# Side-chain changes in a nanobody designed against Endonuclease III

Endonuclease III is a DNA repair enzyme that removes oxidized pyrimidines. The site considered here comprised two loop stretches and the helices beside them.

Target sequence: MVLSKKHARKVLEEIIALYPDAVPSLNFKNHFELLIAVILSAQTTDAAVNKVTPALFAAYPRPKDLAKADLKDLESYISQIGLYRNKAKFLKGCSQQLVEHYNGQIPQTRKELESLSGVGRKTANVVMSVGFGLPAFAVDTHVSRICKHHNIVKQTASPLEVEKRVTEVLPPEEWLPAHQALIYFGREVCHPKNPECQKYPQLYEFD

Starting nanobody: QVQLQESGGGLVQPGGSLRLSCAASGTDEFLYYLGWYRQAPGKERELVASIYTGGAAKYAESVEGRFTISRDNVKNTLYLQMNSLKPEDTAMYYCRDFFGKSWGQGTQVTVSS

Here is the predicted structure of the unmutated complex.
Amino acid sequence: MVLSKKHARKVLEEIIALYPDAVPSLNFKNHFELLIAVILSAQTTDAAVNKVTPALFAAYPRPKDLAKADLKDLESYISQIGLYRNKAKFLKGCSQQLVEHYNGQIPQTRKELESLSGVGRKTANVVMSVGFGLPAFAVDTHVSRICKHHNIVKQTASPLEVEKRVTEVLPPEEWLPAHQALIYFGREVCHPKNPECQKYPQLYEFD
Amino acid sequence: QVQLQESGGGLVQPGGSLRLSCAASGTDEFLYYLGWYRQAPGKERELVASIYTGGAAKYAESVEGRFTISRDNVKNTLYLQMNSLKPEDTAMYYCRDFFGKSWGQGTQVTVSS
């Protein structure tokens, strides 16, 4: 049974309170590195991405460098992560678009970001919120699982339905903290198997 | 590499105010999540306040309502406005870049009559 808006907000704010200093686990130094790292992170771990990005960013520090990259050379930098051939095409294509259409700058609107090769709604929302501090809420598997487990959304909710519900429930300034906290909570407490969420009775106390 | 430099500490009476600054220099790297820590003699360093690039801020319970964290992303400067200061606020105050894992050298705040 789905919680009221008020109760859903309380649960999310209690989870935020558990992780007041959460930061992204992906390594990046600027908006371009953030965009590339998030594209690479699709269906792979942040740890695996972090192993390849130091050498990758040393070889291709700017959009113009990746835009000109030899595809086989680019693949060699990322060959240990899943889907690396498609991801290499995305990195090169995305970088070509940044050079050709955006003067080498990372665009800030969701529509513009989603026009980039390899960039879907989740990636666009991460770049907007993490990179630019803009009001956006990215939904990954941790966020979706936790929102279902704690009855913030129905069990059949799509990622877009999760996004809409959380952005309805929380004020915009809490969206980035919530995204970060939910990822930490999902790794440490609300596991896919044998979730331990009942360690925190405050998540179940409504009044 | 980002270098952090605190300033604005000093001696102040109970009930007084100070404004701390932390200037970031070194590179044009993006600063994601910044904060103020403090360490009193004989105590562990504790988080005082933190702020994300988009302005979302959090405070330790002991300073909430009295301290205000803010940032200027154009100047790459972090601020802590400290009002209604108490002797218990006496500490070395440190600027922290959480994501880049950098610390400043600290600035001393002493609240005493």

The site included the target's loop from P20 to N30, H31 just beyond it, the segment S129 to G133, and a helix bearing E173, L176, P177 and Q180. Residues are numbered sequentially along each chain, not by an antibody scheme. All structures and outcomes below are computed predictions, and none was measured. Each candidate was made from the best design so far, called the parent, and compared with it.

## 1. Y32L+K58T

Judged against the parent, Y32L+K58T was predicted to confer diminished binding. In CDR1, Y32 had rested on the target's V23, P24, V130 and L176, while K58 in CDR2 only grazed the surface. The candidate could not be placed reliably, so neither change could be singled out, although leucine may have covered this hydrophobic patch less well.

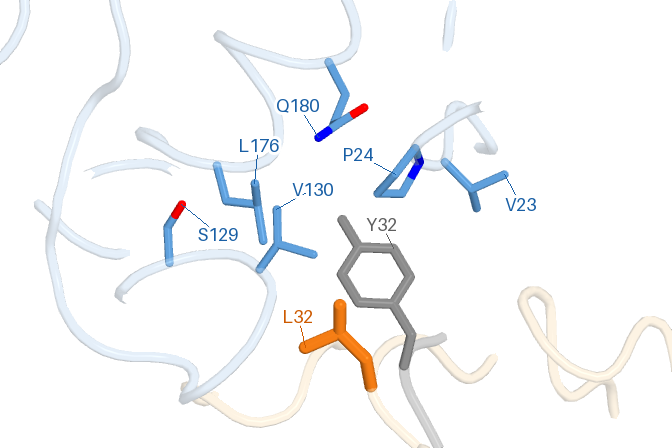
Y32L near target V23, P24, V130 and L176, with the old side chain gray, the new one orange and target residues blue. The close-ups each come from a single predicted structure, whose polar contacts are dashed; the discussion ignores those that don't recur across predictions.

## 2. T53K+F99Y

The predicted consequence of T53K+F99Y for complex formation was a large loss. T53 in CDR2 had brushed the target's V130 and G133, and F99 in CDR3 had lain against its V23, P24 and F28. Both changes brought polar groups toward largely nonpolar surfaces, but without a dependable model of the complex the cause remained open.

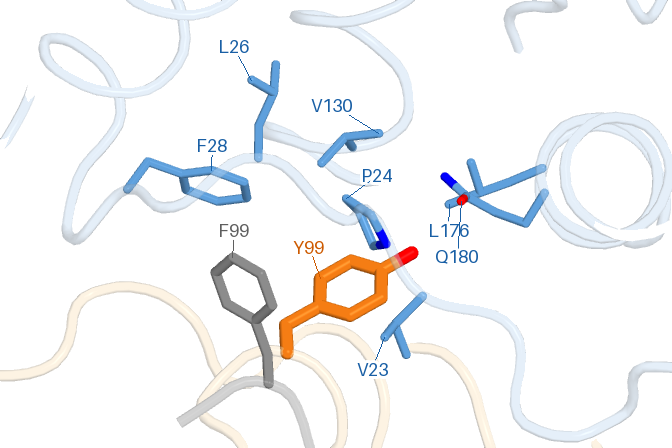
F99Y beside target V23, P24, L26 and F28.

## 3. S50T+T53I

Here S50T+T53I raised predicted binding, and the candidate became the parent. Position 50 in CDR2 stayed marginal, whereas I53 reached the target's F132 and G133, plausibly a better match for a hydrocarbon side chain than for threonine. Target D21 lost contact with binder F98 but gained a hydrogen bond from Y33 and a salt bridge with K58. The two changes' shares could not be separated.

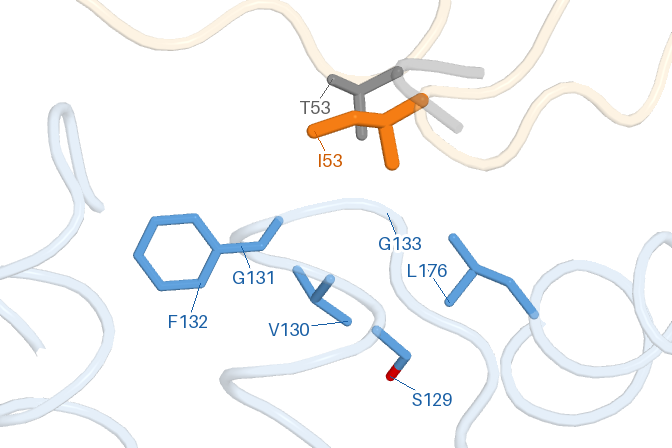
T53I beside target V130, F132 and G133.

## 4. F99S

Relative to the parent, F99S conferred greatly diminished binding in the prediction. The phenyl ring had covered the target's V23, P24 and F28, while serine scarcely reached V23. It was probably too short to engage this part of the loop.

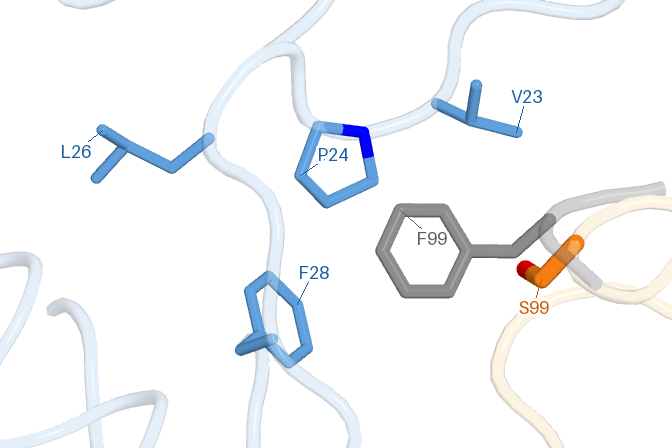
F99S beside target V23, P24 and F28.

## 5. Y52R

For Y52R, in CDR2, the computed result was a loss of binding. Arginine kept tyrosine's hydrogen bond to the backbone of target A22 and its contact with P177, and added a bond to the backbone of P20. However, binder K58 lost both its contact with P20 and its salt bridge with D21, suggesting that a second positive charge had displaced the first.

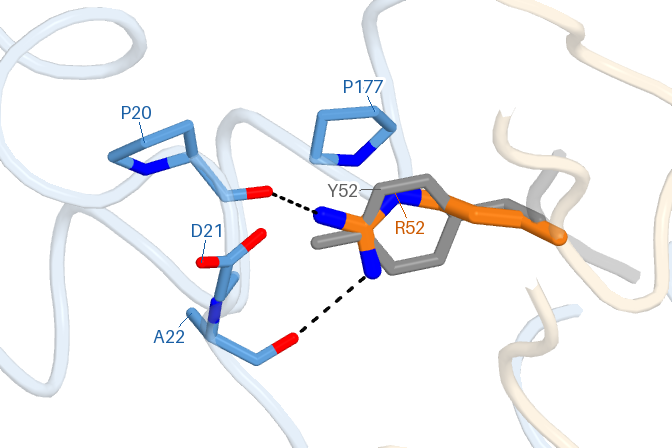
Y52R among target P20, D21, A22 and P177.

## 6. Y33Q+G54Y

Y33Q+G54Y sharply lowered predicted binding. Y33 in CDR1 had lain on the target's D21 and V23, hydrogen-bonding to D21 and the backbone of P20, while G54 in CDR2 sat lightly against G133. No reliable placement emerged. Losing the ring at one position or adding bulk at the other could have been responsible.

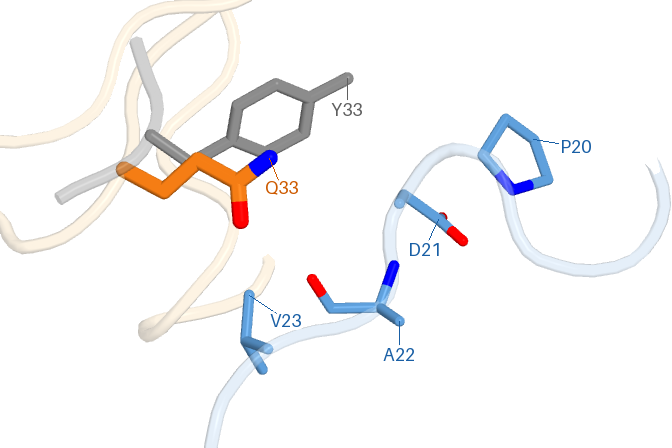
Y33Q beside target P20, D21, A22 and V23.

## 7. E29S

Compared with the parent, E29S was expected to bind far more weakly. This CDR1 glutamate had touched the target's N30 and hydrogen-bonded to the backbone of H31, whereas the shorter serine held no lasting contact. Although binder Y52 gained target L176, Y33 and K58 lost their polar links to D21, and K58 left P20. The glutamate thus appeared to steady the whole arrangement from one edge.

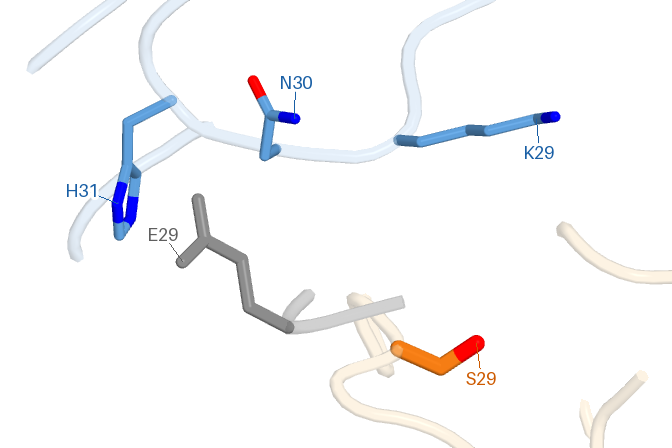
E29S beside target K29, N30 and H31.

## 8. Y32F+K58R

The modelled effect of Y32F+K58R was a gain in binding, and both changes were carried forward. F32 retained tyrosine's four hydrophobic partners and added target Q180, while R58 preserved lysine's contact with P20 and salt bridge with D21. Binder Y52 gained target L176, and Y33 lost its hydrogen bond to D21. Removing a hydroxyl from a nonpolar patch may have helped, but neither change was tested alone.

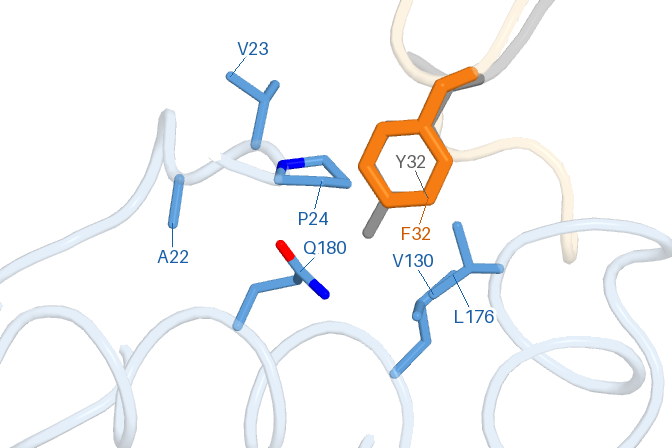
Y32F among target V23, P24, V130, L176 and Q180.

## 9. I53P+G54K

Here I53P+G54K lowered predicted binding greatly. I53 had rested on the target's F132 and G133, with G54 just reaching G133 and L176. The new complex was too uncertain to interpret. Proline restricts the backbone and replacing glycine removes flexibility, so either might have distorted CDR2.

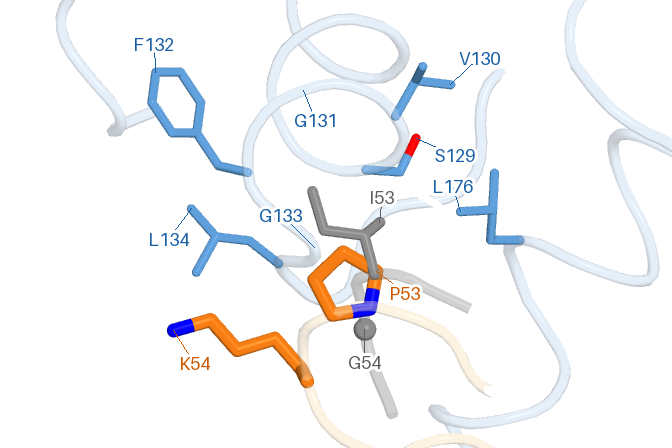
I53P+G54K near target F132, G133 and L176.

## 10. Y33F+R58Y

Judged against the parent, Y33F+R58Y conferred much weaker computed binding. F33 still lay on the target's D21 and V23 but lacked the hydroxyl that had bonded to the backbone of P20. Y58 still touched P20 but could form no salt bridge with D21, and binder I53 slipped off target F132. With two polar links removed together, the loss could not be assigned to either.

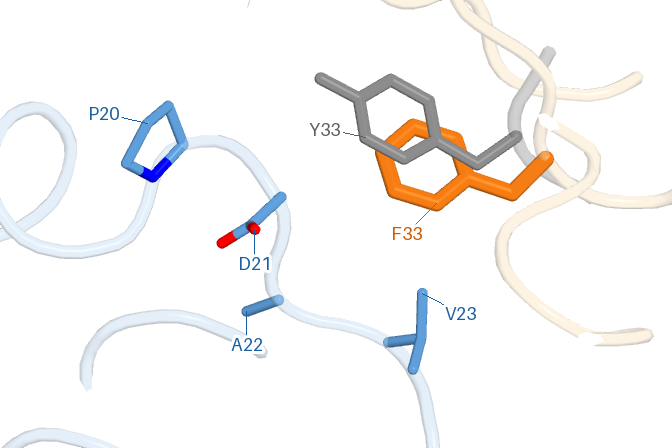
Y33F beside target P20, D21 and V23.

## 11. F99K

F99K brought a predicted gain in complex formation and was adopted into the parent. Lysine kept contact with the target's V23 and F28 and replaced packing on P24 with hydrogen bonds to the backbones of P24 and L26. Binder E29 also gained hydrogen bonds to target K29 and H31. Unlike serine, lysine was evidently long enough to lay hydrocarbon on the loop while offering an amine to its carbonyls.

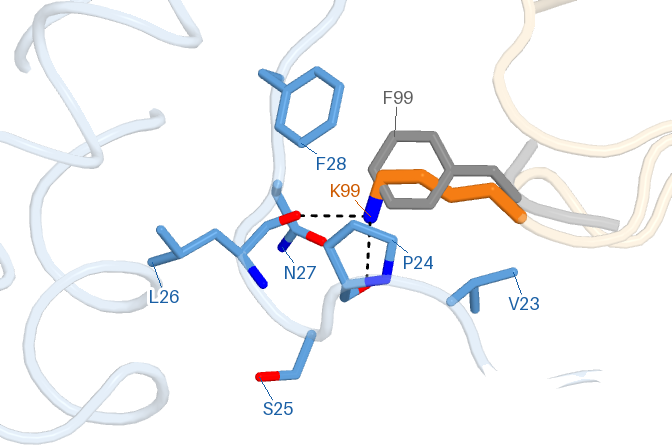
F99K beside target V23, P24, L26 and F28.

## 12. T50H

T50H lowered predicted binding. Threonine had made no persistent contact, and histidine reached the target's P20, but binder R58 lost its own contact with that proline. The larger ring seemed to compete with its neighbour for the same surface.

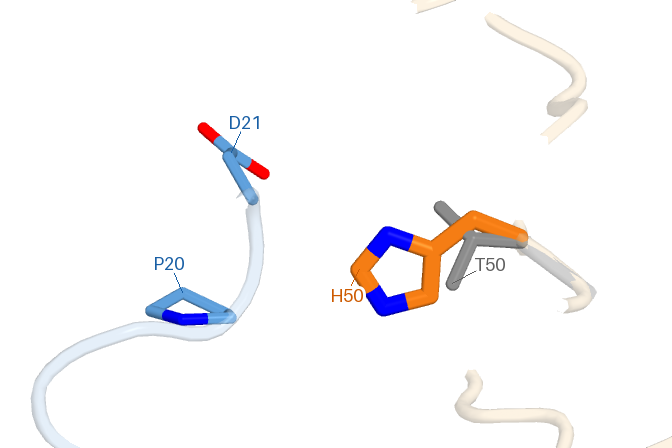
T50H near target P20 and D21.

## 13. I53W

Against the parent, I53W was predicted to confer markedly diminished binding. Tryptophan kept target F132 but exchanged G133 for H31. In CDR1, binder D28 and E29 lost contacts with target K29 and N30, though F30 took over the backbone bond to K29 and, in CDR2, R58 gained target P177. The bulky indole may have pushed CDR1 out of position.

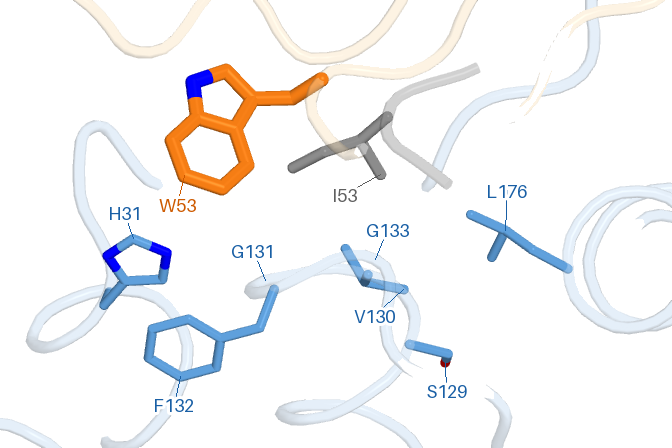
I53W near target H31, F132 and G133.

## 14. I53V

The computed consequence of I53V was a loss of binding. One carbon smaller, valine only skimmed the target's S129, V130, G131, G133 and L176, and no longer reached F132. Together with the tryptophan result, this suggested a narrow size preference at position 53.

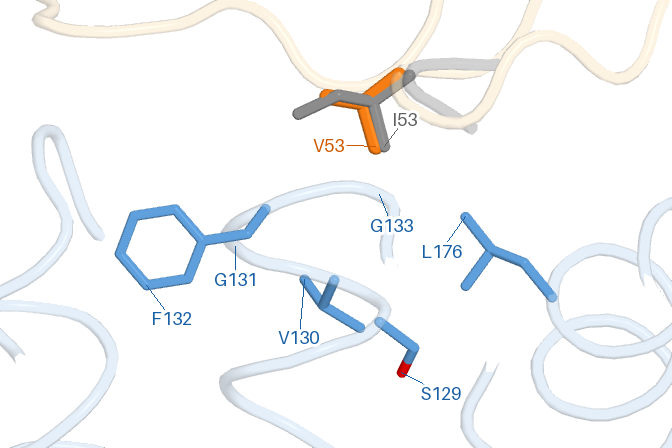
I53V near target S129, V130, F132 and G133.

## 15. Y33R

Here Y33R reduced predicted binding. Arginine kept the bond to the backbone of target P20 and the contacts with D21 and V23, and added a bond to the backbone of A22. Binder Y52 lost its own bond to A22, R58 left P20, and A56 moved from target P177 to E173. The new bond apparently came at the expense of CDR2.

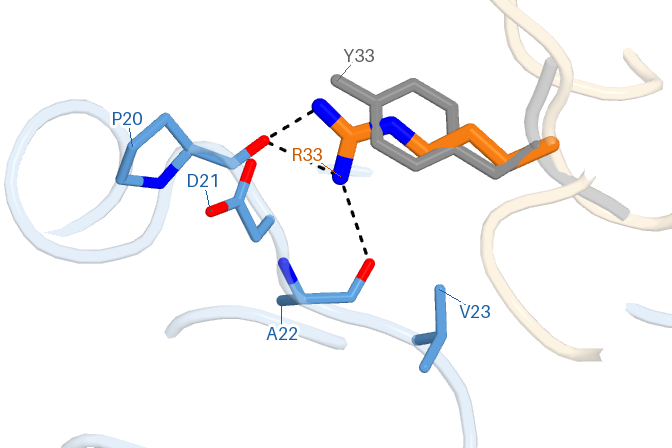
Y33R beside target P20, D21, A22 and V23.

## 16. F32M+Y33N

Relative to the parent, F32M+Y33N was expected to weaken binding. M32 kept the target's P24 and V130 and gained F28, but lost V23, L176 and Q180. N33 stayed on V23, giving up P20 and D21 for hydrogen bonds to Q180 and the backbone of A22. Binder L47 and T50 picked up P20, while E29 lost its bonds to target H31. These rearrangements seemingly could not replace the two rings.

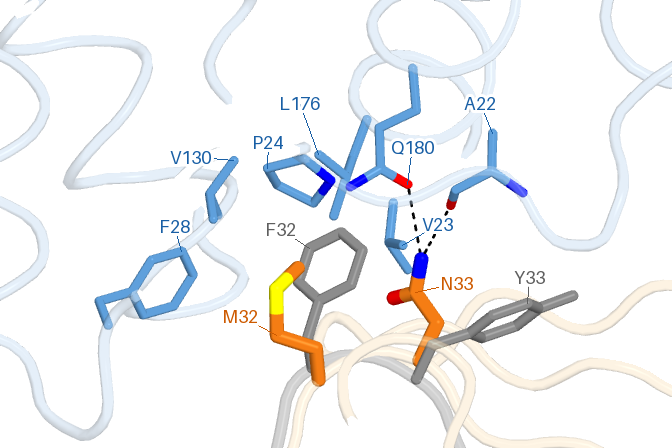
F32M+Y33N among target A22, V23, P24, F28, V130 and Q180.

## 17. F32Y+A56D

For F32Y+A56D, the prediction was a loss of binding. Restoring tyrosine dropped the contact with target Q180. In CDR2, A56 had rested on target P177, whereas aspartate lay against E173, where like charges could repel. Binder Y52 also lost target L176 and its bond to the backbone of A22. Either change may have contributed.

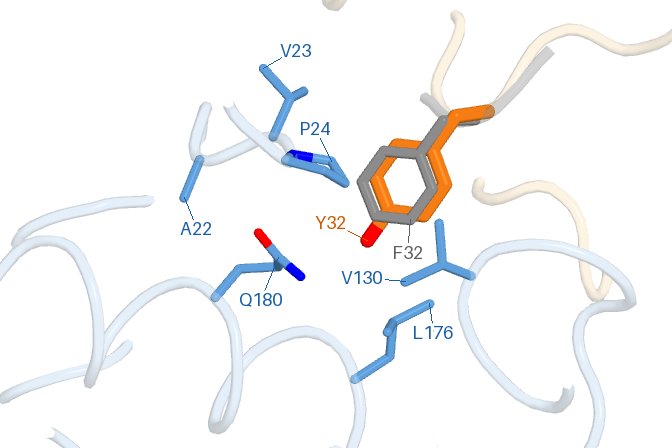
F32Y among target V23, P24, V130, L176 and Q180.

## What the predictions favor at this site

The best design was candidate 11, carrying Y32F+S50T+T53I+K58R+F99K. It was predicted to bind far better than the starting nanobody, and its interface was modelled with confidence.

Final sequence: QVQLQESGGGLVQPGGSLRLSCAASGTDEFLFYLGWYRQAPGKERELVATIYIGGAARYAESVEGRFTISRDNVKNTLYLQMNSLKPEDTAMYYCRDFKGKSWGQGTQVTVSS

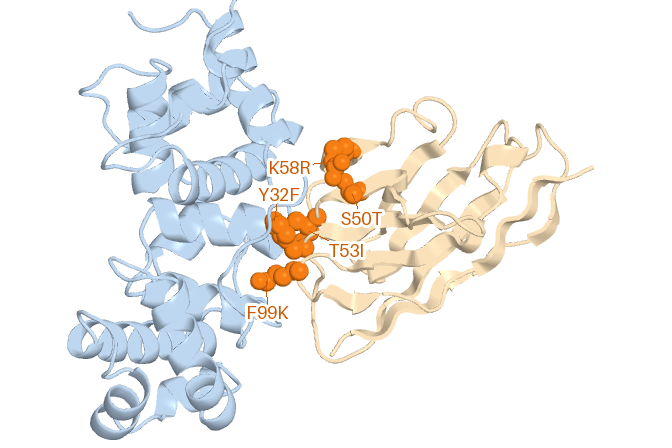
The final complex, with the target pale blue, the binder pale orange and side chains differing from the start as orange spheres.

The predictions favored an aromatic core in the binder: phenylalanine at 32 over the target's V23, P24, V130 and L176, and tyrosines at 33 and 52 bonding to the backbones of target P20 and A22. Binder F30, never varied, covered target F28, N30, H31 and G131. Position 53 suited a medium-sized hydrophobic side chain, with isoleucine reaching target F132.

Around this core, the models favored long, charged binder side chains: glutamate at 29 against target N30 and H31, arginine at 58 paired with D21, and lysine at 99 bonding to the backbones of P24 and L26.

They disfavored serine at binder positions 29 and 99, valine or tryptophan at 53, histidine at 50, and arginine at 33 or 52. Evidence against altering G54 or placing an acid at 56 was weaker, because it came only from paired changes. New contacts tended not to improve predicted binding when they cost a neighbour its hold on the target's P20 to A22 stretch.